The binder in this run covers a mixed surface of helix, strand and loop on a DUF7281 domain-containing protein from Pseudoalteromonas. Aromatic and aliphatic side chains fill the middle of the patch, with glutamines toward its edges.

The target sequence: MYSKGAKALQAAWLATKKPMIYFGDFDAKGVSIAMHEHYSSILLPSFNLVEQHATAAMLPDKQLPFIAKIQKYKVSSAFQPYLQLLCQQLKSLRQQRMQNLPLVAIFLRG

The starting binder, a four-helix minibinder of 83 residues: SSELDEIVALAEDLANDPNASDEEVAETAAEIMNRAIRLYRELIESGDEGEDLEILREIFSMMGVHPDDLSALRAEALERRRQ

Backbone model:
Amino acid sequence: MYSKGAKALQAAWLATKKPMIYFGDFDAKGVSIAMHEHYSSILLPSFNLVEQHATAAMLPDKQLPFIAKIQKYKVSSAFQPYLQLLCQQLKSLRQQRMQNLPLVAIFLRG
Amino acid sequence: SSELDEIVALAEDLANDPNASDEEVAETAAEIMNRAIRLYRELIESGDEGEDLEILREIFSMMGVHPDDLSALRAEALERRRQ
Repeated sequence: MYSKGAKALQAAWLATKKPMIYFGDFDAKGVSIAMHEHYSSILLPSFNLVEQHATAAMLPDKQLPFIAKIQKYKVSSAFQPYLQLLCQQLKSLRQQRMQNLPLVAIFLRG
Repeated sequence: SSELDEIVALAEDLANDPNASDEEVAETAAEIMNRAIRLYRELIESGDEGEDLEILREIFSMMGVHPDDLSALRAEALERRRQ
């Protein structure tokens, strides 16, 4: 009768400790947040789509400290090309440019 | 809505499956997120900011979506509505 759908779901989800999926801008700061706060995966378009749509990082001075941190992470083979795009090519993809692209969960750690 | 009911059912099925592999969990979570994002945008664009929208906000919080990123999604949907 009275439904507590999302609240009941939240309680069940936390009890099972299911993995968290990061969704935000694809840039060095965002990846650093996902790694530091123990997200298991990040929600992104496929690599080919990200490579096609990514642009030069905005405000690169503010990204450099995060790039230095994240380039040392041991990441999954699936995420490695994304990390290279951020760290080697200094490209990023803002969340609003992903809105019409299919998204997949990419494991961060291997 | 019926779409929201389906999204919640997927999440409940996932939460209640002790044998799901990490890969199965990630695939289902991505489906939940894709459908939730689409529905959230549709509700904002149509001006329907009732209980369904609140349930979606709870789902995003559960999945770890940062409030700033959710605000960006909302702002884009509102801009599309004005066009």

Every structure and binding outcome here is predicted, and none is measured. At the outset, the binder's first helix lies against target Leu9 and Ala12, and its second runs past Pro19, Phe23, Leu43 and Leu103. The third meets Trp13, and the fourth reaches Gln95 and Gln99. Each round mutates the working design, the best binder up to that point, and is judged against it. Mutated residues always belong to the binder, and the partners they touch belong to the target.

Round 1 tries A15V in the first helix, where alanine rests on target Ala12. The prediction is essentially unchanged, so alanine stays. Valine also reaches Leu9 and Trp13, but the added contact brings no evident benefit.

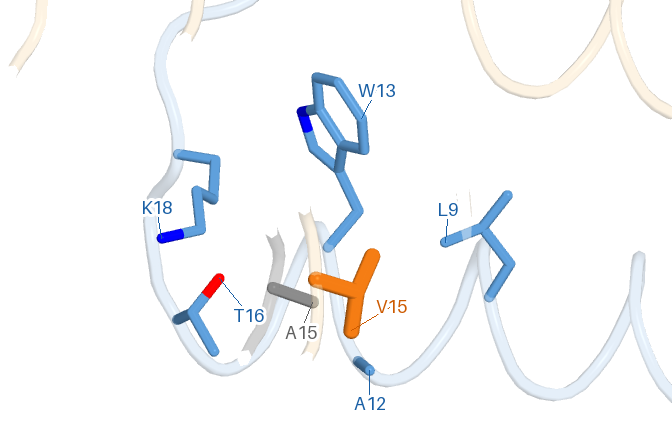
A15V near target Leu9, Ala12 and Trp13, with the old side chain in gray, the new one in orange and target residues in blue. In every panel, a dashed line is a polar contact in that particular model; some don't hold up in repeat predictions, and the text doesn't count them.

Round 2 is A29M+E76D. Ala29, in the second helix, only grazes target Ile21, while Glu76, in the fourth, leans on Gln99. The result is expected to be a much stronger binder and becomes the working design. Met29 lies along Pro19, Met20 and Ile21, and Asp76 turns to Gln96. A flexible, nonpolar chain plausibly fills space that alanine left empty, though the two mutations cannot be credited separately.

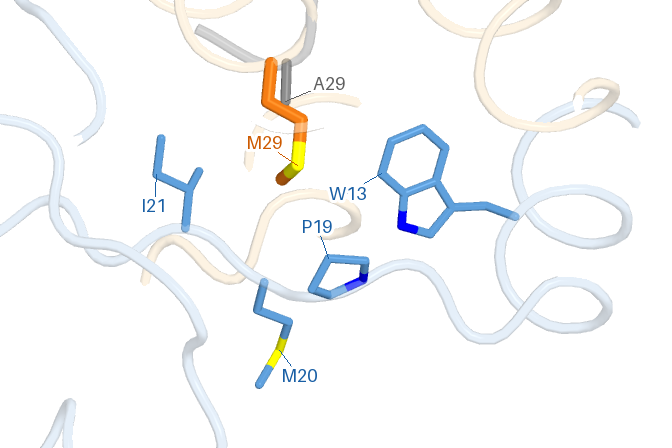
A29M beside target Trp13, Pro19, Met20 and Ile21.

Round 3 combines V25L+M63Y. Val25 sits on target Pro19, and Met63, in the third helix, touches Trp13 while sharing a backbone hydrogen bond with Ile21. The pair comes out behind in the prediction and is dropped. Leucine keeps Pro19, and tyrosine keeps methionine's interactions while also pressing on Ile21. Binder Glu51 loses touch with target Tyr2, but the contacts offer no clear explanation.

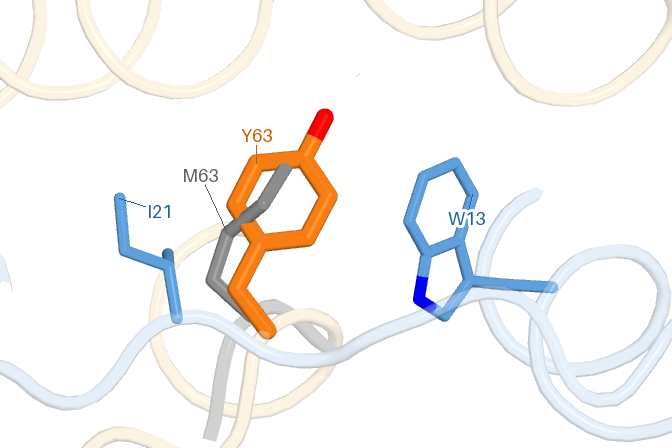
M63Y with target Trp13 and Ile21.

In round 4, the mutations are G64Y+D76Y. Gly64, in a loop, hydrogen-bonds through its backbone to target Tyr39, and Asp76 rests on Gln96. The calculation strongly disfavors this variant. Tyr64 contacts Met20 and Tyr39 but lacks the backbone bond, and Tyr76 bonds to Gln99. Meanwhile binder Met29 loses Met20, and Met33 loses Phe23. A ring in place of glycine may disturb the loop and the packing nearby.

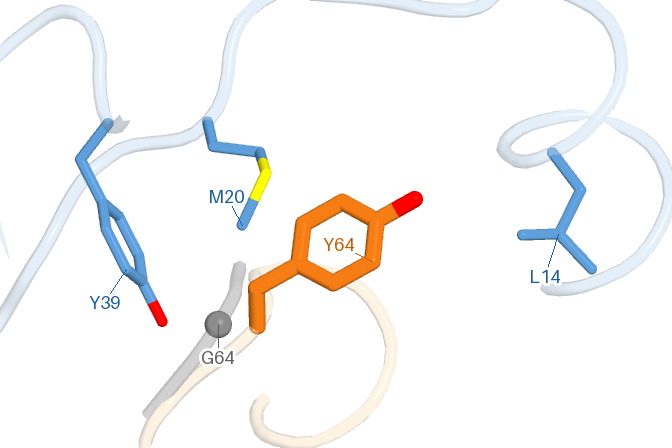
G64Y near target Leu14, Met20 and Tyr39.

Round 5 tests M29Y+R80N. Met29 spans target Pro19 through Ile21, whereas Arg80, in the fourth helix, just brushes Asn100. A much weaker binder is expected, and neither mutation is kept. Tyr29 trades Pro19 and Met20 for Trp13 and Leu43 and bonds to the backbone of Ile21, while Asn80 has no lasting partner. Binder Met63 loses both Trp13 and its bond to Ile21, suggesting that the rigid ring crowds it out.

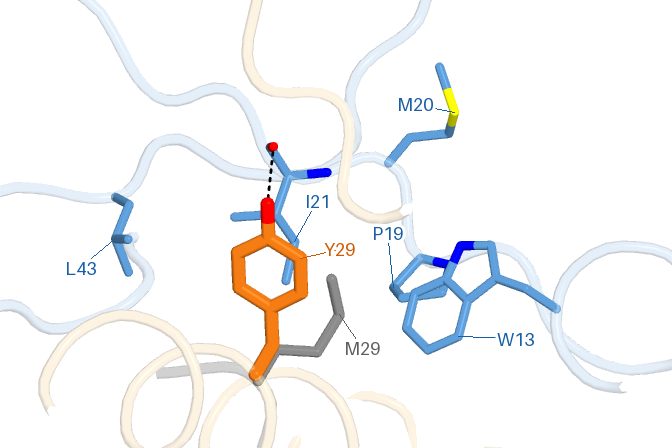
M29Y among target Trp13, Pro19, Met20, Ile21 and Leu43.

Round 6 makes A72R, at a fourth-helix alanine in faint contact with target Gln95 and Gln96. It comes out ahead in the prediction and joins the working design. Arginine only skims Asp25 and Gln95, and binder Asp17 and Asp69 lose backbone hydrogen bonds to the target. A positive charge near Asp25 may help, but the contacts alone do not explain the gain.

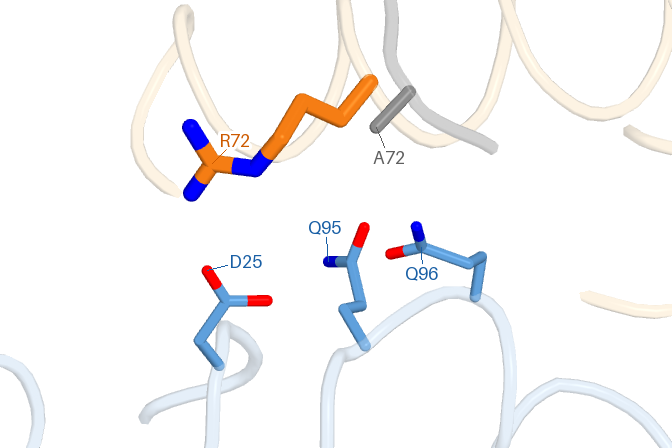
A72R near target Asp25, Gln95 and Gln96.

Round 7 brings E12L+L73P. Glu12, in the first helix, lies against target Leu9, and Leu73, in the fourth, against Gln99. This version falls far behind in the prediction and is set aside. Leu12 adds Ala8, Pro73 nearly leaves Gln99, and the whole binder shifts. Its Met29 loses Pro19, its Met33 loses Phe23, and its Asp69 approaches the like-charged target Asp25. Proline, which disrupts helices, is the likelier cause.

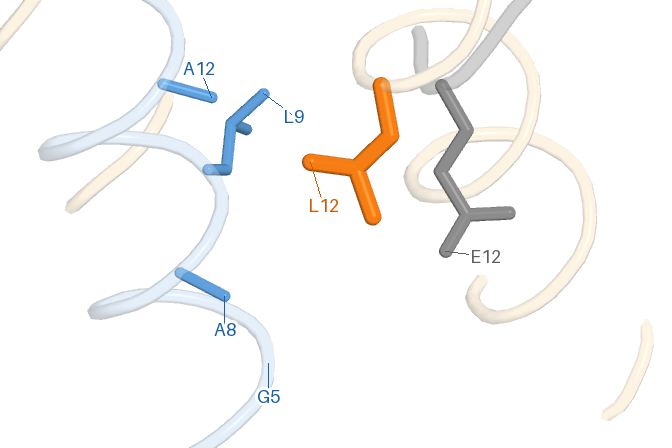
E12L beside target Ala8, Leu9 and Ala12.

Round 8 tries R80S, where arginine lightly touches target Gln96 and Asn100. The calculation has no real preference, so arginine remains. Serine makes no consistent contact, which suggests the long side chain contributes little.

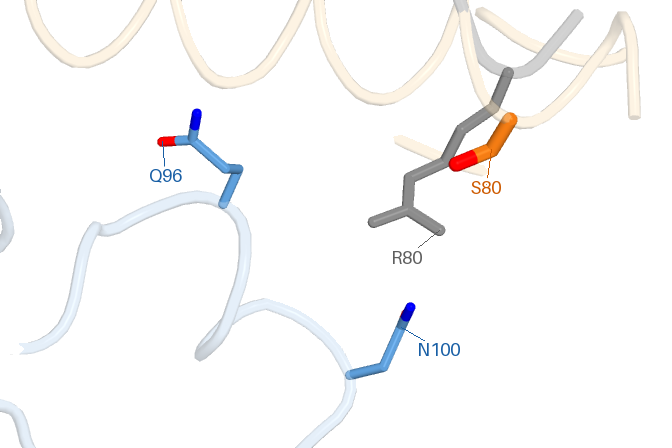
R80S with target Gln96 and Asn100.

Round 9 pairs A15P+M63Y. Ala15 now touches target Ala12 and Trp13, and Met63 still holds Trp13 and the backbone of Ile21. The variant is heavily disfavored by the calculation, which cannot place it reliably on the target. Tyr63 still allowed a defined complex in round 3, so suspicion falls mainly on proline distorting the first helix.

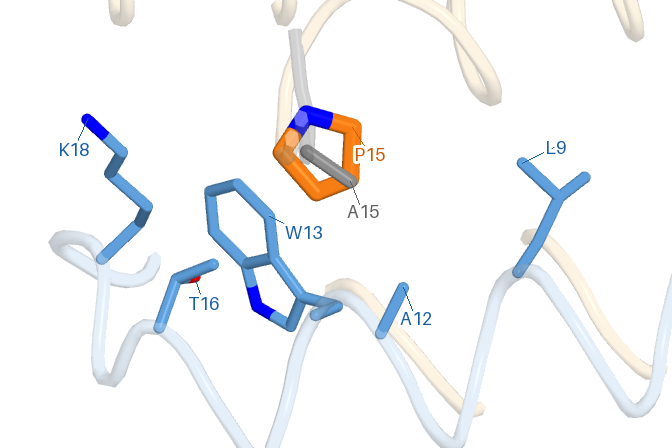
A15P near target Leu9, Ala12 and Trp13.

For round 10, the mutations are L14K+M63F. Leu14, in the first helix, shares target Trp13 with Met63 and makes a backbone hydrogen bond to Lys18. The design is expected to be a weaker binder and is not kept. Lys14 hardly reaches Trp13 and lacks that bond, while Phe63 behaves much as tyrosine did. Binder Met62 also loses its backbone bond to Trp13. Poorer nonpolar cover of the tryptophan, a bulky ring at 63, or both could be responsible.

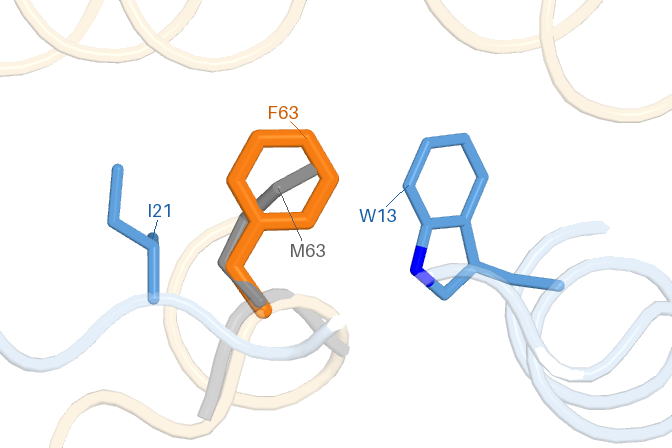
M63F against target Trp13 and Ile21.

Round 11 tests D22W+N34L in the second helix. Asp22 contacts target Phe107, and Asn34 lies against Leu103 and hydrogen-bonds to its backbone. The pair comes out far behind in the prediction, with no trustworthy binding arrangement. Leucine's side chain cannot supply asparagine's hydrogen bond, although the large tryptophan could also be at fault.

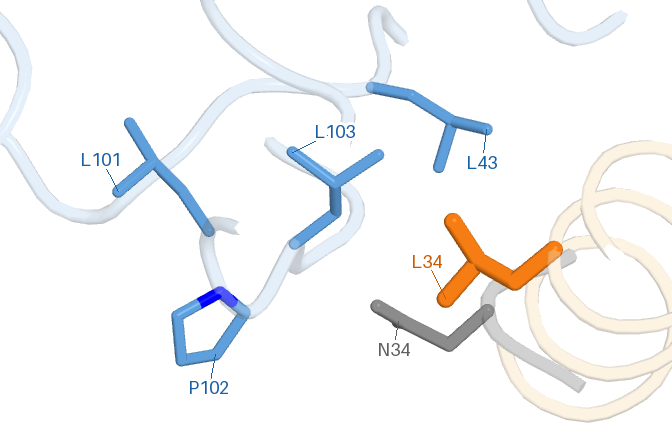
N34L near target Leu43, Leu101, Pro102 and Leu103.

Round 12 makes N34Y+R41K. Asn34 has its bond to target Leu103, and Arg41, further along the same helix, bonds to Gln99 and Asn100. The calculation strongly disfavors the result and again finds no dependable complex. Tyrosine is probably too long to reproduce asparagine's bond, and lysine offers fewer bonding directions than arginine. Both replacements of Asn34 hint at its importance, but neither was tested alone.

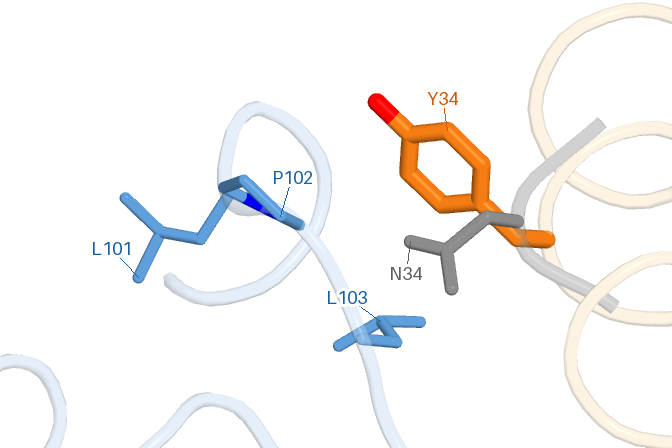
N34Y beside target Leu101, Pro102 and Leu103.

Round 13 tries R80Y, replacing the arginine that skims target Gln96 and Asn100. Predicted binding stays about level, and the working design stands. The ring only grazes Gln99, apparently too far out to matter.

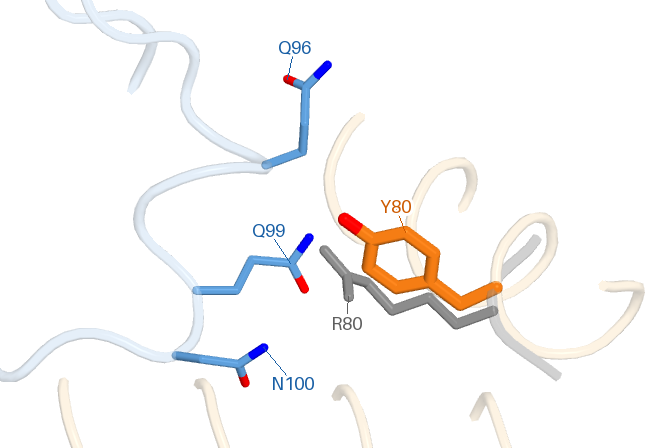
R80Y with target Gln96, Gln99 and Asn100.

Round 14 puts R80L at the same lightly engaged site. This too is a draw in the prediction, and arginine stays. Leucine brushes Gln99, and with small, aromatic and aliphatic replacements all faring alike, position 80 looks peripheral.

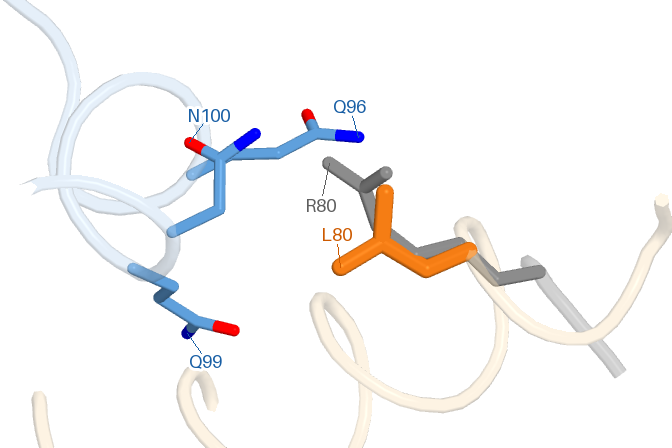
R80L with target Gln96, Gln99 and Asn100.

Round 15 combines E58A+D69S. Glu58, in the third helix, touches and hydrogen-bonds to target Gln10, while Asp69, in the fourth, hovers by Tyr22, Phe23, Gly24 and Gln95. The calculation favors the pair, which enters the working design. Ala58 keeps contact with Gln10 without the bond. Ser69 bonds to the backbone of Phe23 and restores the position's backbone bond to Gln95. A small, neutral hydroxyl may suit this spot near target Asp25 better than an acid, though either mutation could carry the gain.

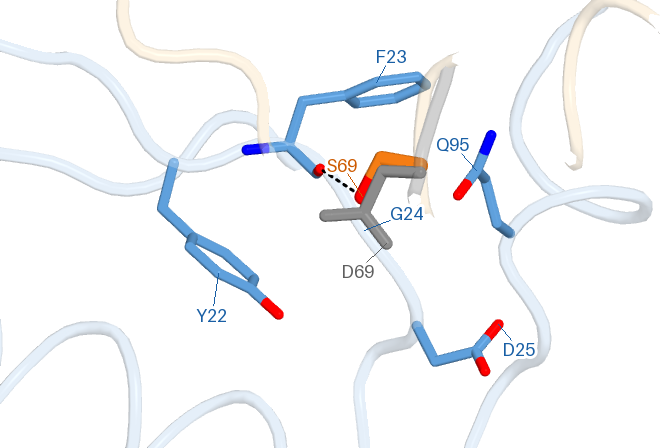
D69S near target Tyr22, Phe23, Gly24, Asp25 and Gln95.

Round 16 is D5E+E23D. Asp5, in the first helix, has no regular partner, and Glu23, in the second, is in marginal contact with target Phe107. The prediction hardly moves, so neither is adopted. Glu5 grazes Met1 and Asp23 still grazes Phe107, as might be expected of charge-preserving swaps at the rim.

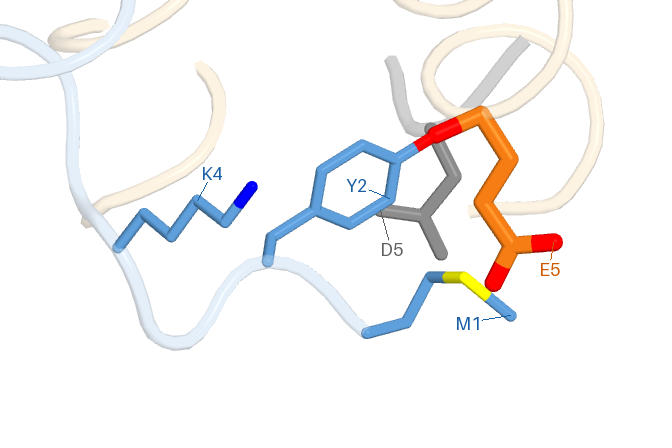
D5E near target Met1, Tyr2 and Lys4.

The best design overall is the one from round 15, carrying A29M+E58A+D69S+A72R+E76D. Its interface is confidently modelled, and it is expected to be a much stronger binder than the start.

Its sequence: SSELDEIVALAEDLANDPNASDEEVAETMAEIMNRAIRLYRELIESGDEGEDLEILRAIFSMMGVHPDSLSRLRADALERRRQ

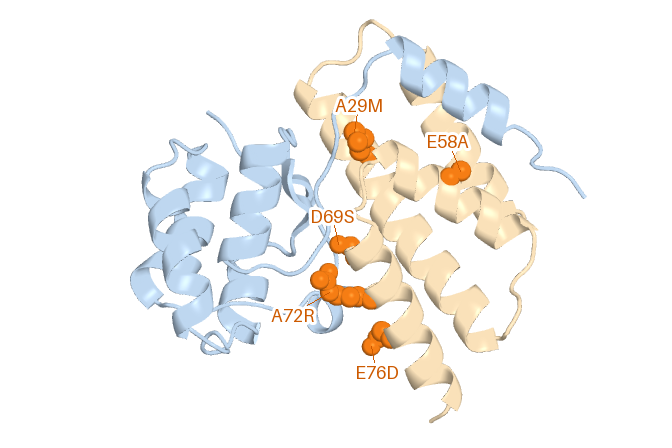
The final complex, with the target in pale blue, the binder in pale orange and the side chains that differ from the start as orange spheres.

For this target, the predictions favor a nonpolar center built from flexible or modest side chains. Binder Leu14, Met29, Met62 and Met63 surround target Trp13, with Met29 also following Pro19 through Ile21, while binder Met33 and Ile37 cover target Phe23. Around that center, the favored designs keep polar groups that meet the target precisely: Asn34 at the backbone of Leu103, the backbone of Gly64 at Tyr39, and Ser69 at the backbone of Phe23. They also retain Arg41, place arginine at 72 near target Asp25, and carry Ala58 and Asp76 against target glutamines. Position 80 tolerates varied chemistry, and swaps between acids at 5 and 23 make little difference.

The predictions argue against proline in the contacting helices, aromatic rings at 29, 63 or 64, and replacing Asn34, although each warning comes from paired mutations. Extra contact alone is a poor guide, since several bulkier residues touch more of the target without improving the prediction.